The target is O-glycoside alpha-1,2-mannosyltransferase homolog 6 (omh6) from Schizosaccharomyces pombe: MYFLILFSSNAELGEVLRTMRSVEDRFNKRFHYPWTFYGMDEFTEYFMSTTSTIASGHCEYGTKGITYTNHLQFILTISYLVHWDLSQVKPLVENNRLYQQRADALAQENLSYVYSPLFHSFQDWVVRSLLYHPQLEYDYVWRIEPGLKLVCEEKKDIFSTFKDSDIVFTNHVCERKHSGIYAMEEAIEEYKILNTQGDFSNIWVYSNNYTYCKYWPFNEILSLKQIRHNQTYTNLINYLLGSGGTYYHRWTESDILSAAFGVLRARANHMESVGFFLNDDVHYCPETIPYTGRCACL

The starting binder is a 123-residue nanobody, numbered sequentially rather than by an antibody scheme: EVQLLESGGGEVQPGGSLRLSCAASGFTFSHYYISWYRQAPGKQREWVSTITSGGNTNYAESVKGRFTISRDNAKNTLYLQMSSLRAEDTAVYYCAADTLWFGELSYRSYDYWGQGTLVTVKP

The target site mixes aromatic and aliphatic residues, including Tyr113, Leu118, Phe119, Phe122, Trp216 and Phe218, with acidic ones such as Glu12, Asp41, Glu145 and Glu175. All structures and binding effects here are computed, not measured. The starting nanobody, which has no reliable pose on the target, is the first working design.

## Candidate 1

The edits are p.Leu100Pro, p.Trp101Tyr and p.Tyr107Arg, all in CDR3, where the old residues have no assignable contacts. The set is predicted to be neutral. The binder still lacks a convincing pose, so the starting sequence stays.

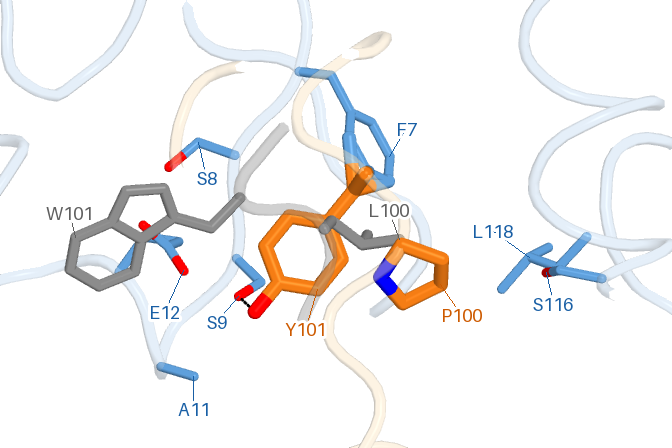
Edits p.Trp101Tyr and p.Leu100Pro near target Phe7, Ser9 and Glu12, with old side chains gray, new ones orange and target residues blue. These views use one predicted model apiece and draw its polar contacts as dashes; the text goes by what most predictions agree on, which may be fewer bonds.

## Candidate 2

In CDR3, p.Glu104Tyr replaces an acid with a ring and p.Leu105Lys adds a positive charge. Neither old residue has known partners. Binding is expected to remain just as poor, with no trustworthy pose to interpret, and both edits are dropped.

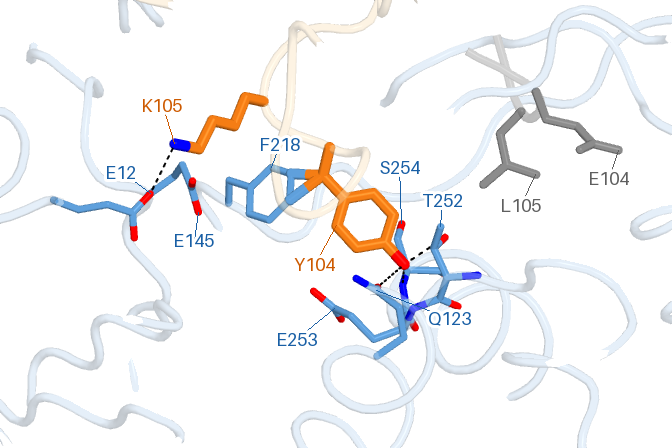
Edits p.Glu104Tyr and p.Leu105Lys near target Glu12, Glu145 and Phe218.

## Candidate 3

This one combines p.Leu100Pro, p.Glu104Tyr and p.Ser109Gly in the same unplaced loop. It is predicted to boost binding greatly and becomes the working design.

Binder Tyr104 now nestles against target Trp216, Phe218, Leu278, Asp281 and Val282, a largely hydrophobic patch suited to a ring. Binder Gly109 grazes target Ser112 and Tyr113, while Pro100 has no stable partner. Ring burial plausibly works together with an altered loop shape, since Tyr104 and Pro100 each appeared earlier without a gain.

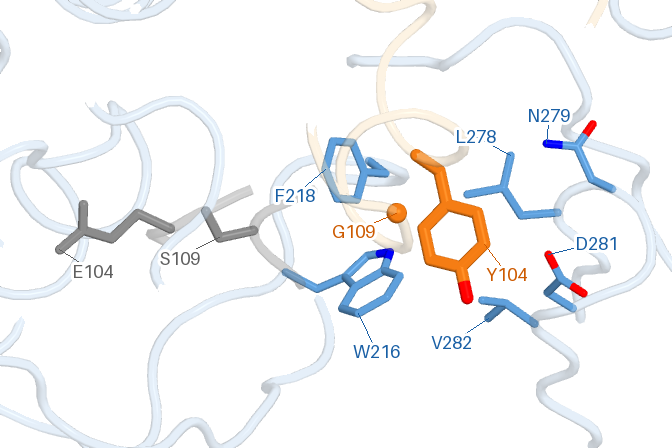
Edits p.Glu104Tyr and p.Ser109Gly, with target Trp216, Phe218 and Leu278.

## Candidate 4

The CDR3 edits are p.Phe102Gln and p.Asp111Met. Binder Phe102 rests on target Ser9, while Asp111 lies against target Ser112 and Tyr113 and hydrogen-bonds to the latter's backbone.

The pair is predicted to be strongly deleterious and is discarded. No reliable pose remains. Methionine cannot reproduce the aspartate's hydrogen bond, though losing the ring may matter too.

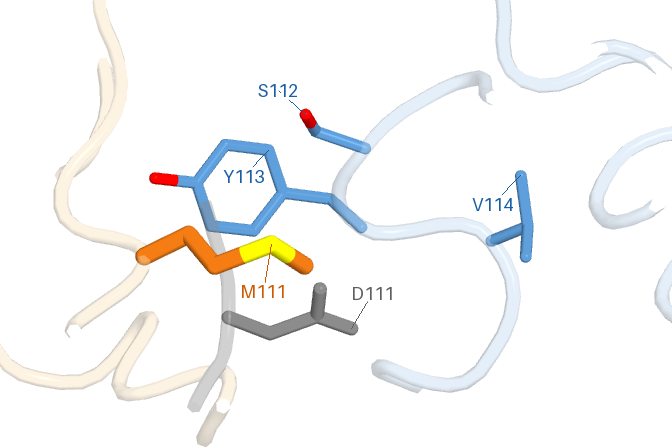
Edit p.Asp111Met beside target Ser112, Tyr113 and Val114.

## Candidate 5

Next come p.Trp101Tyr, p.Tyr104Asp and p.Gly109Ser. Binder Trp101 leans on target Phe119, Tyr104 occupies the hydrophobic patch, and Gly109 skims target Ser112 and Tyr113. A slightly weaker binder is expected, so the working design stands.

The pose moves, and binder Trp47 leaves target Leu86. Tyr101 meets target Phe7, Ser109 makes a backbone hydrogen bond to target Ser112, and Asp104 gains a salt bridge to target Lys214 and hydrogen bonds to Thr252 and Ser254. These polar contacts may repay much of the lost burial.

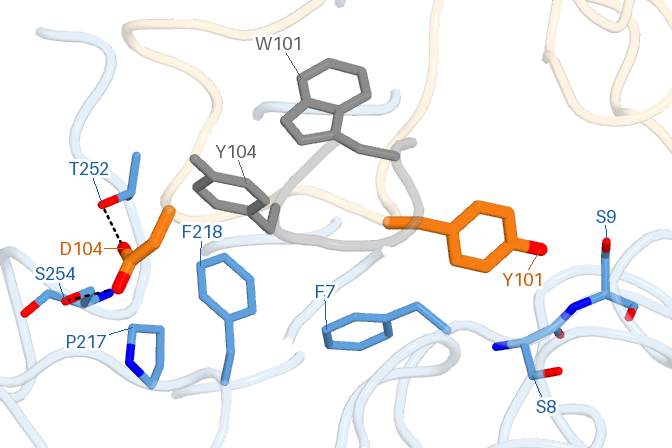
Edits p.Tyr104Asp and p.Trp101Tyr near target Phe7, Phe218 and Ser254.

## Candidate 6

Here p.Asn58Leu in CDR2 joins p.Pro100Val, p.Trp101Tyr and p.Phe102Tyr. Binder Asn58, Trp101 and Phe102 touch target Leu86, Phe119 and Ser9 respectively, and Pro100 has no steady partner.

The combination is predicted to diminish binding sharply and is not kept. The binder can no longer be placed reliably. Losing proline's backbone constraint is one possible cause, but no edit is isolated.

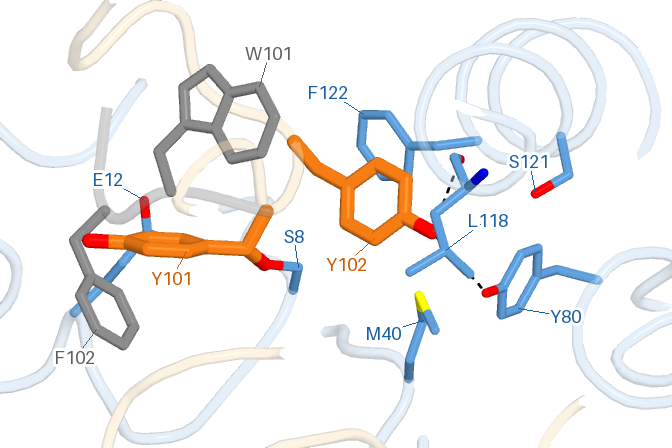
Edits p.Phe102Tyr and p.Trp101Tyr near target Met40, Leu118 and Phe122.

## Candidate 7

The edits p.Trp101Arg, p.Tyr104Glu and p.Gly109Ser replace the binder's rings on target Phe119 and the hydrophobic patch, plus its glycine near target Ser112. This is expected to be a far weaker binder, and it is set aside. No dependable pose emerges, perhaps because two packing rings become charged side chains at once.

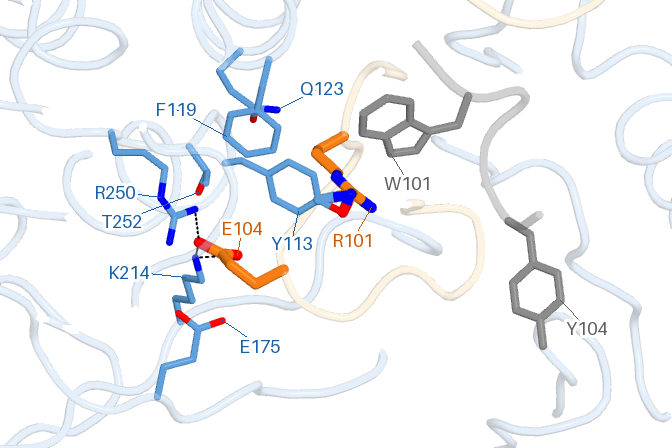
Edits p.Tyr104Glu and p.Trp101Arg near target Phe119, Glu175 and Lys214.

## Candidate 8

This candidate carries p.Ala97Arg, p.Trp101Tyr, p.Tyr104Glu and p.Gly109Ser. Binder Ala97, at the start of CDR3, has no stable contact. The other three touch target Phe119, the hydrophobic patch and, lightly, Ser112 and Tyr113. The set is predicted to be beneficial, and all four edits carry forward.

Binder Tyr101 hydrogen-bonds to target Glu145, Ser109 makes a backbone hydrogen bond to target Ser112, and Arg97 brushes target Tyr113. Glu104 contacts target Phe218 and bonds to Ser254, but sits near the like-charged target Glu175. Only positions 97 and 101 differ from candidate 7, so Arg97, Tyr101 or both account for the contrast.

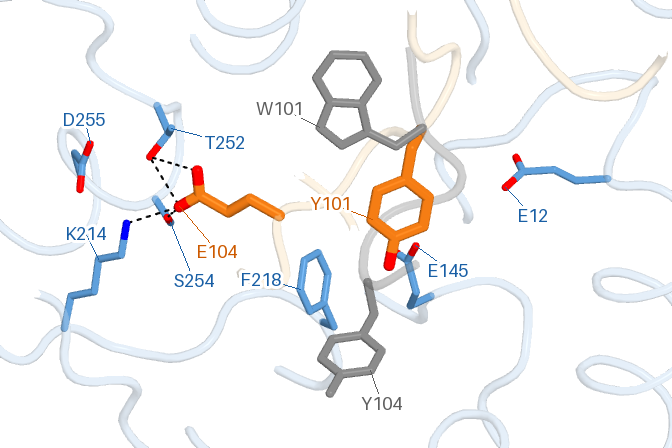
Edits p.Tyr104Glu and p.Trp101Tyr near target Glu145, Phe218 and Ser254.

## Candidate 9

In CDR3, p.Leu105Phe enlarges a residue resting on target Phe218, and p.Arg108Ser shortens one with no lasting contact. Binding is predicted to diminish, so neither is retained.

Binder Phe105 reaches target Glu145, Pro146, Gly147 and Leu278, while Ser108 stays unengaged. Binder Tyr37 and Thr99 even gain hydrogen bonds, so the contacts do not explain the decline.

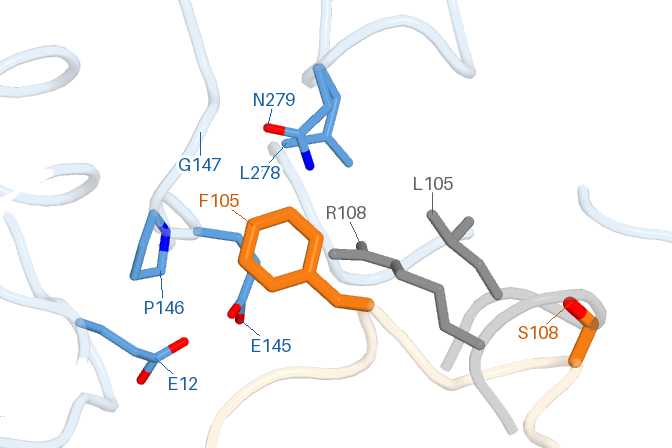
Edits p.Leu105Phe and p.Arg108Ser, with target Glu145, Pro146 and Leu278.

## Candidate 10

The reversion p.Arg97Ala comes with p.Ser106Gly. Binder Arg97 only brushes target Tyr113, and Ser106 has no consistent partner. The prediction is that this is probably deleterious, and the working design is unchanged.

Ala97 makes no steady contact, Gly106 grazes target Tyr113, and binder Asp111 loses its packing against target Ser112. Either edit might act through loop shape.

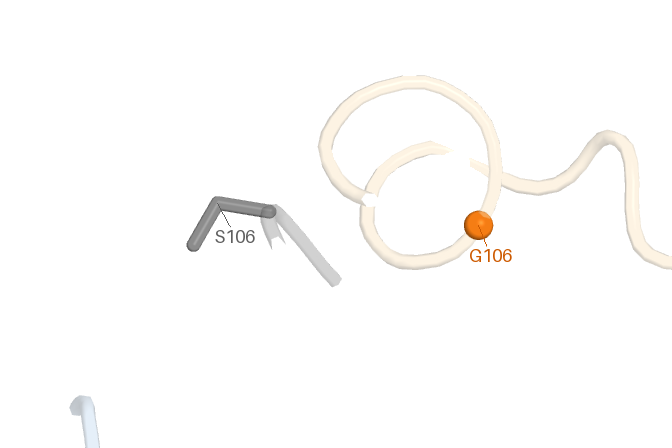
Edit p.Ser106Gly, with no target residue near enough to draw.

## Candidate 11

The edits are p.Asn58Tyr, p.Glu104Tyr and p.Tyr110Ser. Binder Asn58 lightly touches target Asp85 and Leu86, as Tyr110 does target Ser112 and Tyr113. Glu104 contacts target Phe218 and Ser254, close to Glu175. This is expected to be a stronger binder and becomes the working design.

Tyr104 returns to target Trp216, Phe218 and Leu278 and adds a backbone hydrogen bond to target Glu145. Binder Tyr58 and Thr50 settle on target Leu86, Tyr101 bonds to the backbone of target Phe7, and Ser110 remains peripheral. Restored burial and relief of charge repulsion are likely contributors, though the edits share the credit.

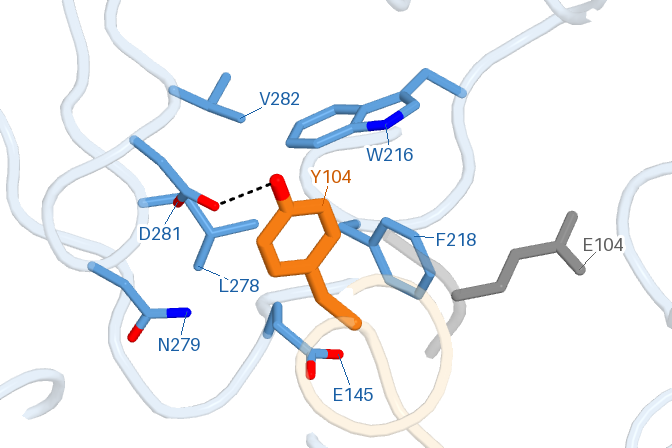
Edit p.Glu104Tyr among target Glu145, Trp216, Phe218 and Leu278.

## Candidate 12

With p.Leu105Lys and p.Ser109Gly, the binder exchanges a leucine lying on target Asn279 and a serine skimming target Ser112 and Tyr113. The pair is predicted to be roughly neutral and is not adopted.

Lys105 forms a salt bridge with target Glu15, and Gly109 grazes target Tyr113. Binder Tyr32 and Tyr107 lose contact with target Ala11 and Thr252 respectively, which may cancel any gain.

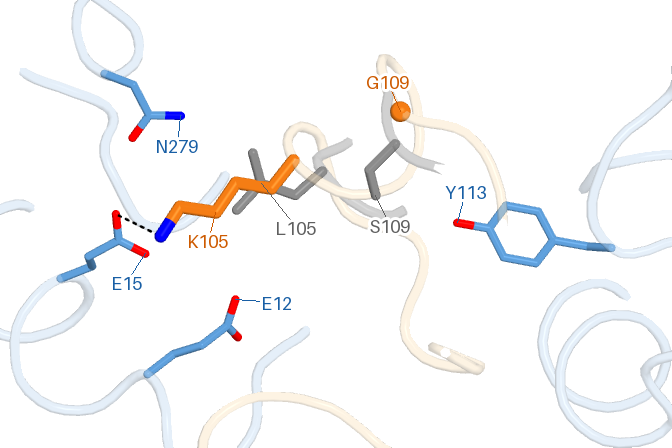
Edits p.Leu105Lys and p.Ser109Gly near target Glu12, Glu15 and Tyr113.

## Candidate 13

This set is p.Tyr58Trp, p.Tyr101Lys, p.Tyr104Phe and p.Leu105Thr. Binder Tyr101 is tucked among target Phe7, Ser8, Glu12, Phe122 and Pro146, hydrogen-bonding to Glu145 and the Phe7 backbone. Tyr58, Tyr104 and Leu105 touch the target's Leu86, hydrophobic patch and Asn279 respectively. The edits are predicted to be deleterious and are dropped.

In a shifted pose, Lys101 pairs with target Glu12, and Trp58 spreads over target Trp84 to Ser87. Phe104 and Thr105 move to target Tyr113, which binder Phe102 leaves. A salt bridge seems a poor substitute for the displaced aromatic contacts.

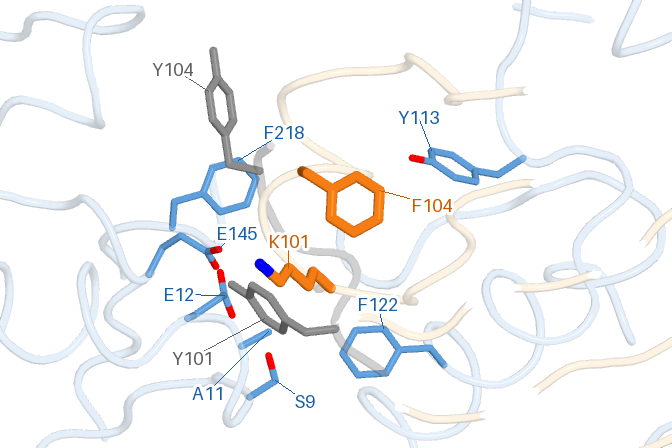
Edits p.Tyr101Lys and p.Tyr104Phe near target Glu12, Tyr113 and Glu145.

## Candidate 14

The CDR3 edits are p.Thr99Met, p.Phe102Met and p.Tyr104Phe. Binder Thr99 just reaches target Ser9 and Leu118, Phe102 sits against target Tyr113, Leu118, Phe119 and Phe122, and Tyr104 holds the hydrophobic patch. Predicted binding is about the same, so the working design stays.

The pose rearranges. Met99 takes over Phe102's former partners, Met102 moves to target Phe7, Ser8 and Pro146, and Phe104 keeps target Phe218 and Leu278. One hydrophobic side chain apparently covers for another.

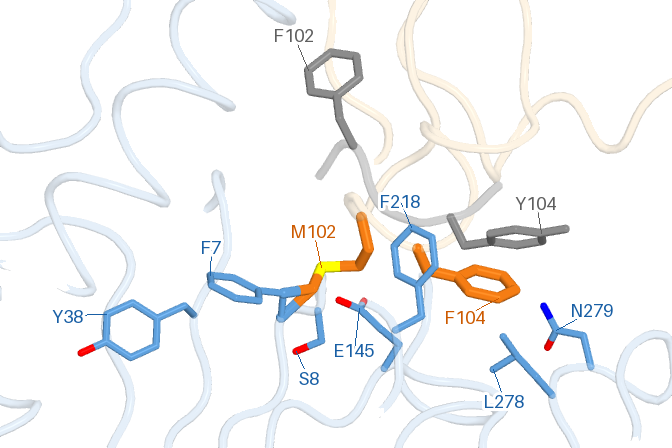
Edits p.Tyr104Phe and p.Phe102Met near target Phe7, Phe218 and Leu278.

## Candidate 15

The CDR2 edits p.Thr50Val and p.Tyr58Gly accompany p.Leu105Lys and p.Ser109Gly. Binder Thr50 and Tyr58 both rest on target Leu86, Leu105 on target Asn279, and Ser109 lightly on target Ser112 and Tyr113. Together they are predicted to boost binding, and all four are kept.

Lys105 makes a salt bridge with target Glu12, and Gly109 a backbone hydrogen bond with target Ser112. Val50 grazes target Leu118, Gly58 has no steady contact, and binder Lys64 no longer sits near target Lys90. The CDR3 pair alone was neutral in candidate 12, so the CDR2 edits make the difference here, possibly by letting the binder seat with less repulsion.

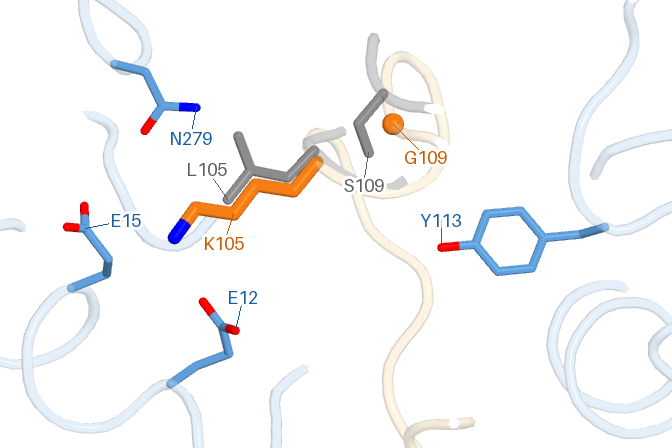
Edits p.Leu105Lys and p.Ser109Gly, with target Glu12, Tyr113 and Asn279.

## Candidate 16

The edits are p.Gly58Asn, p.Tyr107Phe and p.Asp111Tyr. Binder Gly58 is unengaged, Tyr107 touches target Phe218 and hydrogen-bonds to target Glu175, and Asp111 bonds to the backbone of target Tyr113. A weaker binder is expected, and the edits are not kept.

The pose shifts, with Asn58 bonding to the backbone of target Trp84. Phe107 contacts target Phe119, Phe218 and Thr252, and Tyr111 lies on target Tyr113. Both positions lose their hydrogen bonds, which may outweigh the new packing.

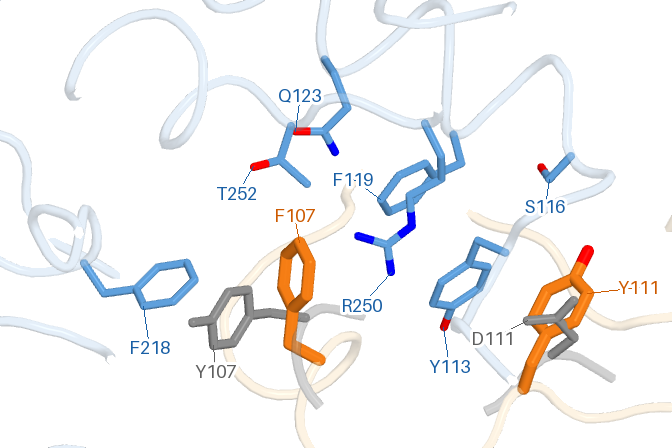
Edits p.Tyr107Phe and p.Asp111Tyr near target Tyr113, Phe119 and Phe218.

## What the predictions favor

The best design is candidate 15, predicted to bind far better than the start, with a moderately confident interface: EVQLLESGGGEVQPGGSLRLSCAASGFTFSHYYISWYRQAPGKQREWVSVITSGGNTGYAESVKGRFTISRDNAKNTLYLQMSSLRAEDTAVYYCARDTPYFGYKSYRGSDYWGQGTLVTVKP

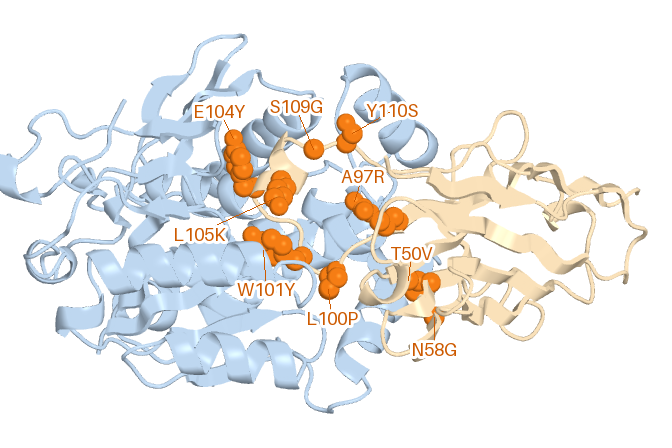
The final complex, with the target pale blue, the binder pale orange and side chains that differ from the start as orange spheres.

The predictions favor an interface carried by aromatic residues in CDR3. Binder Tyr104 covers the target's Trp216, Phe218 and Leu278 patch. Tyr101 fits among target Phe7, Phe122 and Pro146, and Phe102 covers target Tyr113, Leu118 and Phe119, a job that methionine at 99 may also do. Tyrosine seems especially suitable because acids border these surfaces: binder Tyr101, Tyr104 and Tyr107 hydrogen-bond to target Glu145, Asp281 and Glu175 respectively.

Around that core, the favored binder keeps Asp111 against the target's Tyr113 backbone and offers Lys105 to target Glu12, alongside small residues at 50 and 58. It also retains Arg97 and Pro100, which may shape the loop. Binder Tyr33 and Ser53 bond to target Asp41, while framework residues gather around target Tyr115.

The predictions argue against a positive charge at binder position 101, a bulky replacement for Asp111 and a polar residue at 102, although each was tested only alongside other edits. An acid at 104 is tolerated in some combinations, but tyrosine appears in the best ones. Extra contacts alone are a poor guide, as several candidates gain them and are still predicted to bind more weakly.